# Reshaping a nanobody against a Xanthomonas DUF4189 protein

The target is a DUF4189 domain-containing protein from Xanthomonas: MKKLSALIHVIFIYFVYSSGALAEGNCPSGYYPIGGQGVSGCAPMSPNNNSAPQPTGEWRTRWGALAYSKDDKILGVAESKASKSDARKAAVDFCTQAGGVGCKAQVFYKNGCIAIASSQATYSSRTSTSASKVRAESIALEECGKSDCKIYYSGCSQAAFRSY

The starting binder is a nanobody (VHH): QVQLVESGGGVVQPGRSLRLSCAASGFTSTIIRVGWYRQAPGKQRELVASISVLFGSTNYADSVKGRFTISRDNSKNTMYLQMNSLKPEDTAVYYCATTEWVGSSSKQYWGQGTQVTVSS

The site on the target combines a helix carrying Phe94, Gln97 and Ala98 with strands bearing Tyr68, Lys73, Ile74, Leu75, Val77, Ile116, Tyr152 and Tyr153. Loops add Asp71, Asp72, Gly99 and Gln120. Numbering is sequential along each chain and follows no antibody scheme.

All structures and binding outcomes here come from computation, not measurement. Each candidate adds a mutation to the working design, the best binder so far, and is compared with it.

## 1. Ser105 to Glu

What happens if the binder's CDR3 takes on a negative charge through Ser105 to Glu?

Result: The candidate is predicted to bind worse. Serine only grazes the target's Phe94 and Gln97. With glutamate the binder cannot be placed reliably, so there are no new contacts to explain the loss.

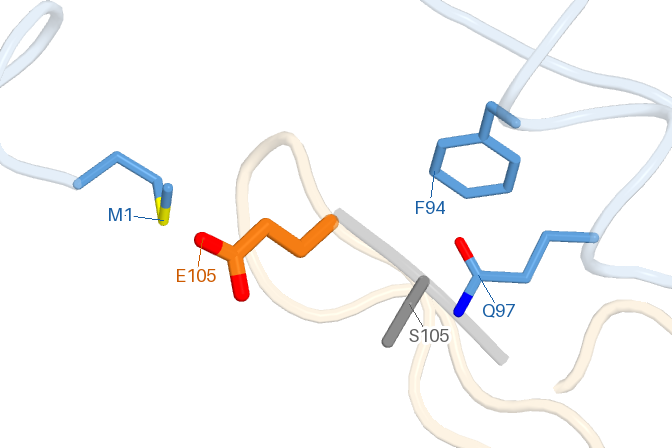
Binder Ser105 to Glu, with the old side chain in gray, the new one in orange and target residues, including Phe94 and Gln97, in blue. These views use one predicted model apiece and draw its polar contacts as dashes; the text goes by what most predictions agree on, which may be fewer bonds.

## 2. Phe55 to Gly

What does removing a CDR2 side chain, Phe55 to Gly, do?

Result: This version is predicted to bind much worse. The phenylalanine ring lies against the target's Tyr68 and Lys73, and without it no dependable binding arrangement emerges. Glycine offers no replacement surface and loosens the backbone, either of which could contribute.

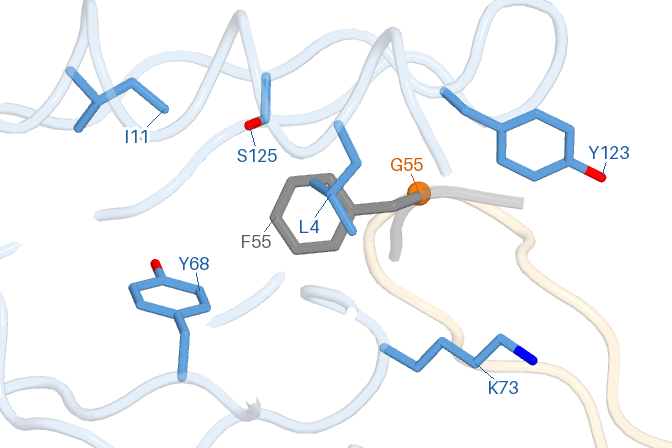
Binder Phe55 to Gly, with target Tyr68, Lys73, Tyr123 and Ser125.

## 3. Phe55 to Met

How does a flexible hydrophobic chain fare in the same spot, with Phe55 to Met?

Result: It too is predicted to bind much worse, and its position on the target is uncertain. Taken with glycine, this suggests that the target's Tyr68 and Lys73 favor a flat ring over hydrophobicity alone. Phe55 stays.

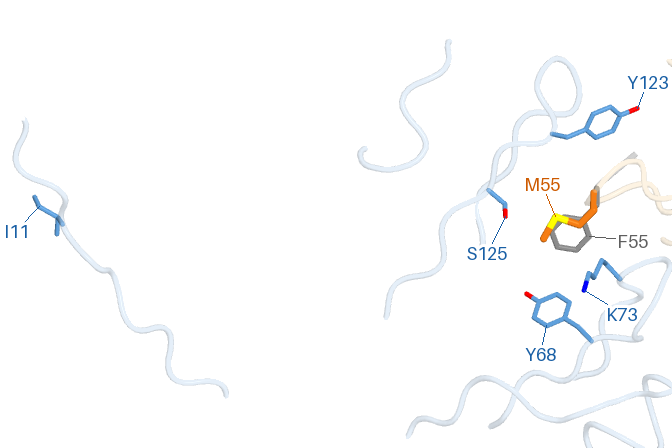
Binder Phe55 to Met, shown with target Tyr68, Lys73, Tyr123 and Ser125.

## 4. Trp101 to Ile

What if a large aromatic in CDR3 becomes a compact, branched residue, Trp101 to Ile?

Result: The candidate is predicted to bind better and becomes the working design. Tryptophan contacts the target's Leu75, Val77, Phe94 and Tyr153, of which isoleucine keeps Phe94 and Tyr153.

Elsewhere, binder Ile32 now reaches target Leu75, and the backbone of binder Ile31 hydrogen-bonds to target Tyr152. Binder Ser52 shifts its hydrogen bond along the target backbone from Asp72 to Lys73, while binder Arg33 loses its bond to target Gly99. The smaller side chain may let neighboring loops settle more comfortably.

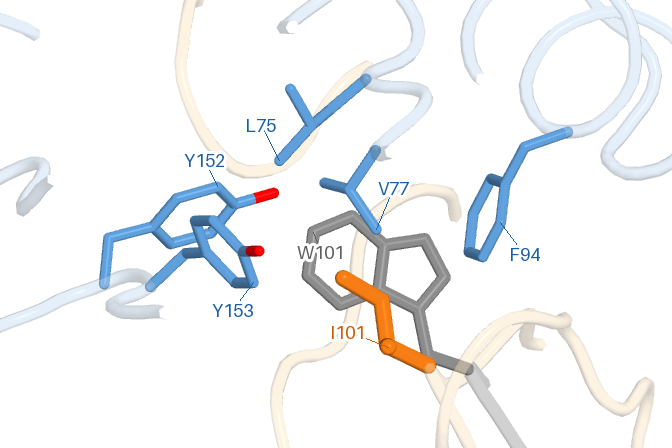
Binder Trp101 to Ile, with target Leu75, Val77, Phe94, Tyr152 and Tyr153.

## 5. Leu54 to Phe

How does CDR2 respond to an added ring, Leu54 to Phe?

Result: The mutant is predicted to bind much worse. Leucine rests against the target's Ile116 and Tyr152, whereas phenylalanine leaves the complex without a trustworthy geometry. The ring may be the wrong shape for that space.

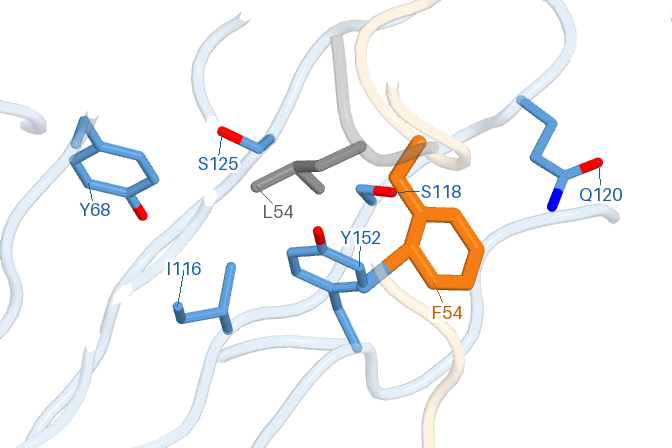
Binder Leu54 to Phe, with target Tyr68, Ile116, Ser118 and Tyr152.

## 6. Ser105 to Glu

With Ile101 now in CDR3, what does Ser105 to Glu do?

Result: This time the candidate is predicted to bind better, and Glu105 joins the working design. Both side chains merely brush target Phe94, although neighboring binder Ser106 gains contact with target Ala98, so the benefit may be indirect. The same mutation loses alongside Trp101, which shows how much an outcome can depend on the surrounding sequence.

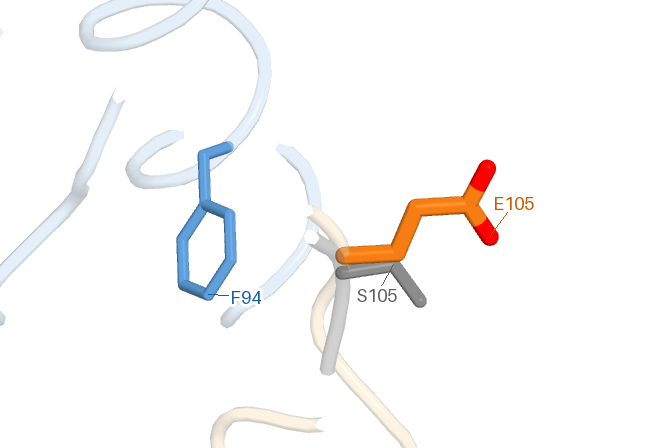
Binder Ser105 to Glu, with target Phe94.

## 7. Ser52 to Ala

What follows when Ser52 to Ala removes a hydroxyl from CDR2?

Result: Predicted binding is about the same, and serine stays. Its hydrogen bond to the backbone of target Lys73 gives way to an alanine contact with target Ile74, and binder Leu54 picks up target Tyr68. The new packing may offset the lost bond.

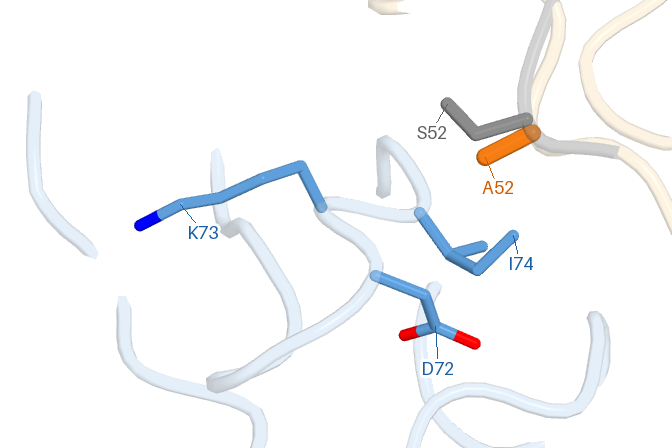
Binder Ser52 to Ala, with target Asp72, Lys73 and Ile74.

## 8. Ile101 to Tyr

How does a hydroxyl-bearing ring in CDR3 compare, with Ile101 to Tyr?

Result: The candidate is predicted to bind much worse. In the working design, isoleucine sits against the target's Val77, Phe94 and Tyr153, but the tyrosine version finds no convincing placement. As with tryptophan, aromatic bulk seems a poor match for this hydrophobic patch.

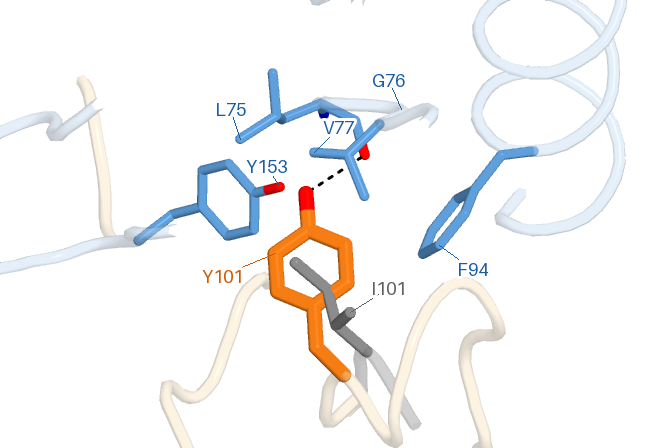
Binder Ile101 to Tyr, with target Leu75, Val77, Phe94 and Tyr153.

## 9. Ile32 to Ser

What if a hydrophobic CDR1 residue becomes small and polar, Ile32 to Ser?

Result: This design is predicted to bind much worse. Isoleucine covers target Leu75, whereas serine only skims target Ile74 and Tyr152. Binder Ile101 also loses target Val77 and Tyr153, and binder Ile31 loses its backbone hydrogen bond.

Polar contacts do appear, including a salt bridge from binder Arg33 and a hydrogen bond from binder Ser50, both to target Asp72. They apparently cannot replace the hydrophobic packing.

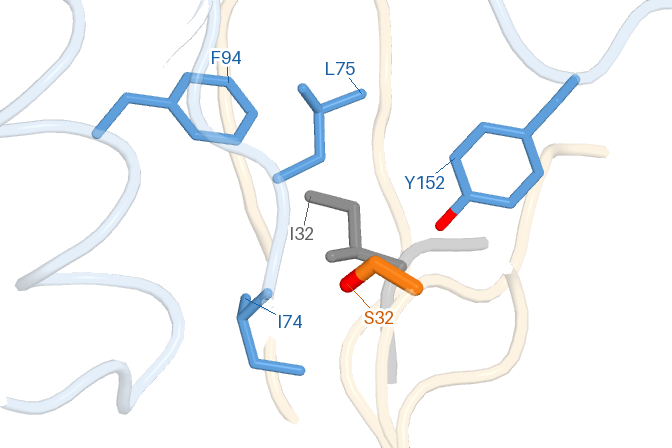
Binder Ile32 to Ser, with target Ile74, Leu75, Phe94 and Tyr152.

## 10. Leu54 to Met

What does a longer, unbranched chain do in CDR2, with Leu54 to Met?

Result: The mutant is predicted to bind much worse. Methionine keeps leucine's contacts with the target's Ile116 and Tyr152 and adds Tyr68 and Ser118, so the contacts do not explain the drop. Since phenylalanine also loses here, leucine's particular shape may matter.

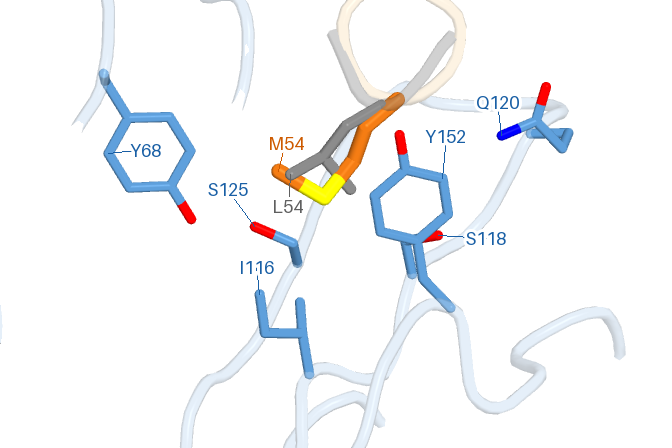
Binder Leu54 to Met, with target Tyr68, Ile116, Ser118 and Tyr152.

## 11. Phe55 to Glu

What happens when Phe55 to Glu puts an acid into CDR2?

Result: The candidate is predicted to bind much worse. Glutamate still touches target Lys73, though without a salt bridge, and loses target Tyr68. Among other shifts, binder Leu54 leaves target Ile116 and binder Ile31 loses its bond to target Tyr152. The ring again seems important, perhaps for holding its neighbors in place.

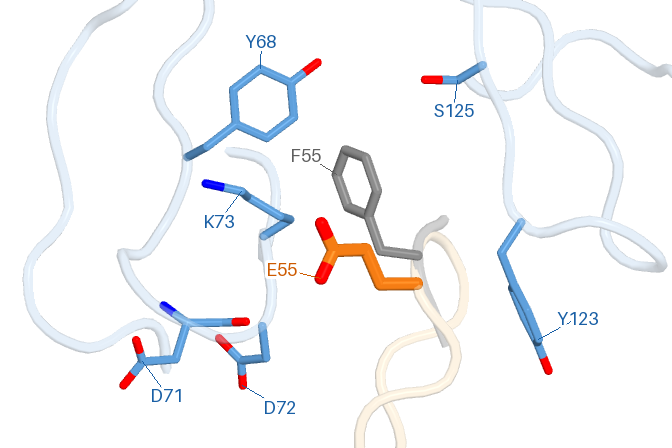
Binder Phe55 to Glu, with target Tyr68, Asp71, Asp72 and Lys73.

## 12. Ile101 to Phe

How does a purely hydrocarbon ring fare in CDR3, with Ile101 to Phe?

Result: It is predicted to bind much worse. Phenylalanine meets the same target residues as isoleucine: Val77, Phe94 and Tyr153. However, the contacts that the binder's Ile31, Ile32 and Ser52 acquire with Ile101 all disappear. They are also absent with tryptophan, which suggests that a ring here disturbs the seating of CDR1 and CDR2.

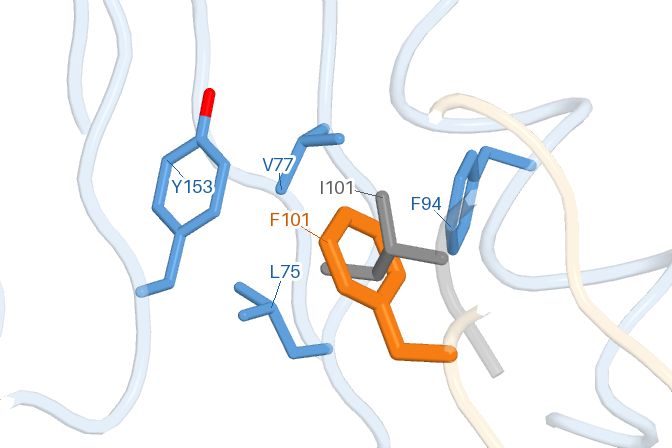
Binder Ile101 to Phe, with target Leu75, Val77, Phe94 and Tyr153.

## 13. Ser106 to Pro

What comes of constraining the CDR3 backbone with Ser106 to Pro?

Result: The candidate is predicted to bind better, and Pro106 is carried forward. Serine contacts Phe94 and Ala98 on the target helix, and proline keeps both while adding Gln97. Its nonpolar ring may fit the helix surface more closely, and its rigidity may steady the loop.

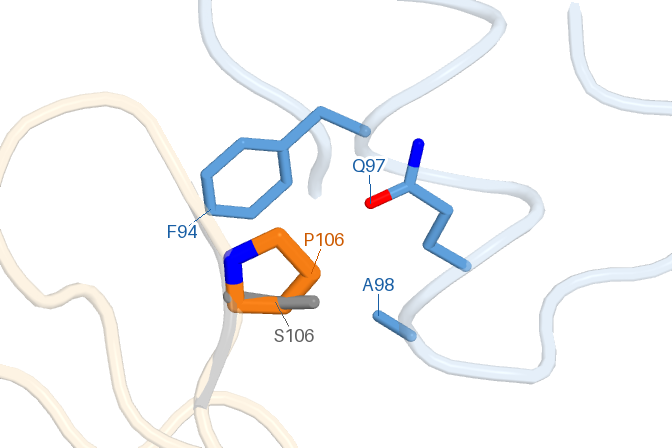
Binder Ser106 to Pro, with target Phe94, Gln97 and Ala98.

## 14. Arg33 to Gln

What if Arg33 to Gln gives CDR1 a shorter, neutral side chain?

Result: This version is predicted to bind worse. Arginine lies along the target's Ile74 and Gly99 and hydrogen-bonds to the backbone of Ala98, while glutamine keeps only Ile74. Binder Ser52 and Ser57 gain contact with target Lys73, but that seems not to make up for arginine's reach.

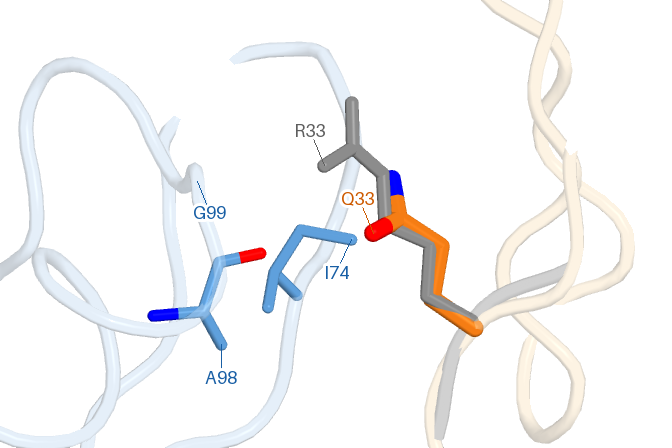
Binder Arg33 to Gln, with target Ile74, Ala98 and Gly99.

## 15. Thr30 to Tyr

How does a larger residue early in CDR1 perform, with Thr30 to Tyr?

Result: The mutant is predicted to bind worse. Threonine touches target Tyr152 and hydrogen-bonds to its backbone. Tyrosine spreads across target Tyr152 and Tyr153 and bonds to target Ser154 instead. The original backbone bond may be worth more than the wider footprint.

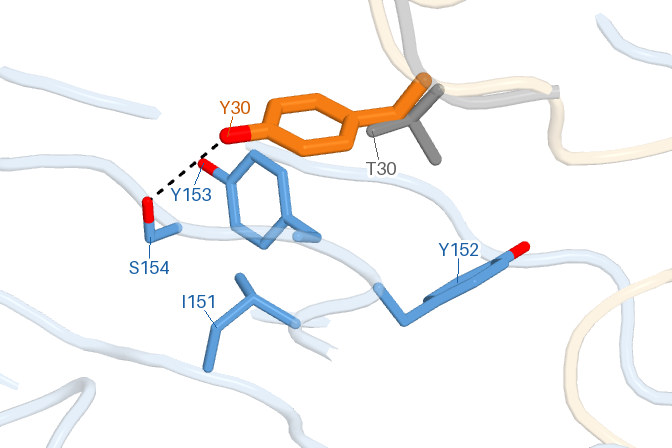
Binder Thr30 to Tyr, with target Ile151, Tyr152, Tyr153 and Ser154.

## 16. Glu105 to Ile

What does trading charge for hydrophobicity in CDR3, Glu105 to Ile, do?

Result: The candidate is predicted to bind about equally well, and Glu105 remains. Either side chain makes only glancing contact with target Phe94. The negative charge therefore seems unnecessary in the current working design.

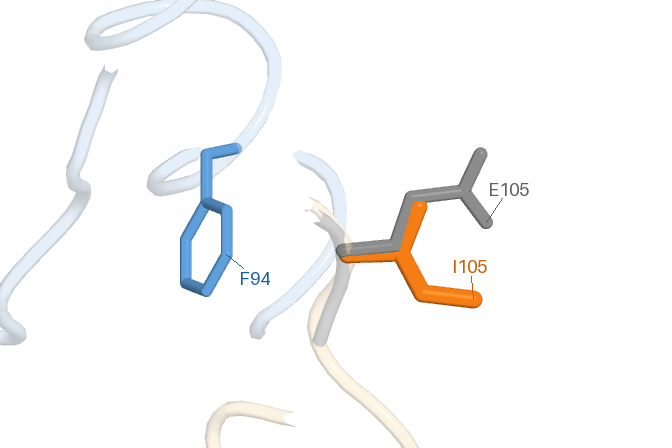
Binder Glu105 to Ile, with target Phe94.

## 17. Gly103 to Ser

What happens when Gly103 to Ser adds a small side chain to CDR3?

Result: Predicted binding is essentially unchanged, so glycine stays. Neither residue keeps a consistent contact with the target, which probably explains the tolerance.

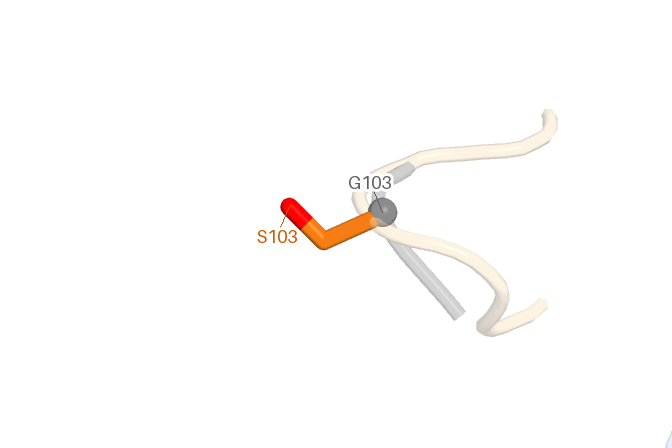
Binder Gly103 to Ser, with no target residue near enough to be drawn.

## 18. Ser57 to Asn

How does an amide compare with a hydroxyl in CDR2, with Ser57 to Asn?

Result: The two designs are predicted to bind about the same, and Ser57 is kept. Both residues lean on target Asp72, and asparagine adds a hydrogen bond to the backbone of target Asp71. That bond may do little more than replace one to water.

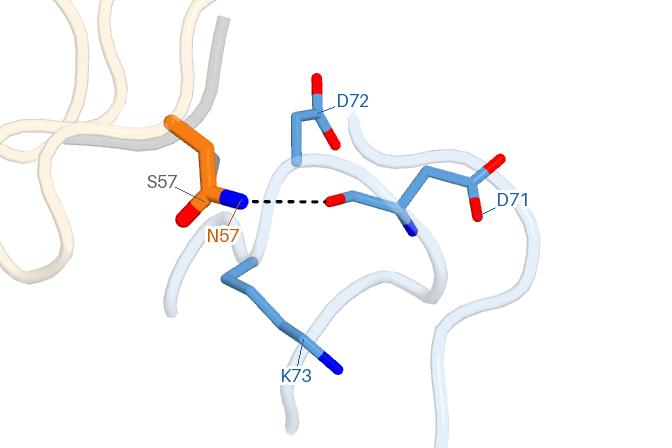
Binder Ser57 to Asn, with target Asp71, Asp72 and Lys73.

## The final design and what the target favors

The best design carries Trp101 to Ile, Ser105 to Glu and Ser106 to Pro, all in CDR3. It is predicted to bind much better than the starting nanobody, and its interface is modelled with confidence.

Its sequence is: QVQLVESGGGVVQPGRSLRLSCAASGFTSTIIRVGWYRQAPGKQRELVASISVLFGSTNYADSVKGRFTISRDNSKNTMYLQMNSLKPEDTAVYYCATTEIVGSEPKQYWGQGTQVTVSS

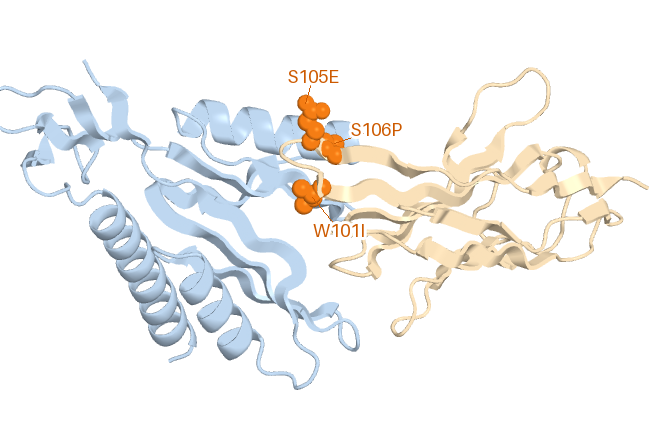
The whole final complex, with the target in pale blue, the binder in pale orange and the side chains that differ from the start as orange spheres.

The predictions favor hydrophobic side chains of particular shapes. Binder Ile101 suits the target's Val77, Phe94 and Tyr153, binder Ile32 covers target Leu75 and Phe94, and binder Leu54 fits target Ile116 and Tyr152. Beside these branched residues, the predictions prefer the ring of binder Phe55 against target Tyr68 and Lys73, and binder Pro106 against the helix.

Among polar residues, they favor binder Thr30 and Arg33, which hydrogen-bond to the target backbone at Tyr152 and Ala98 respectively. Binder positions 52, 57 and 103 tolerate the modest changes tried. Position 105 accepts glutamate or isoleucine in the final loop, although glutamate's effect depends on the residue at 101.

The predictions argue against aromatics at binder position 101, phenylalanine or methionine at 54, losing the ring at 55, serine at 32, glutamine at 33 and tyrosine at 30. Touching more of this target is not enough to improve predicted binding, and the favored side chains appear to be those that let all three CDRs fit together.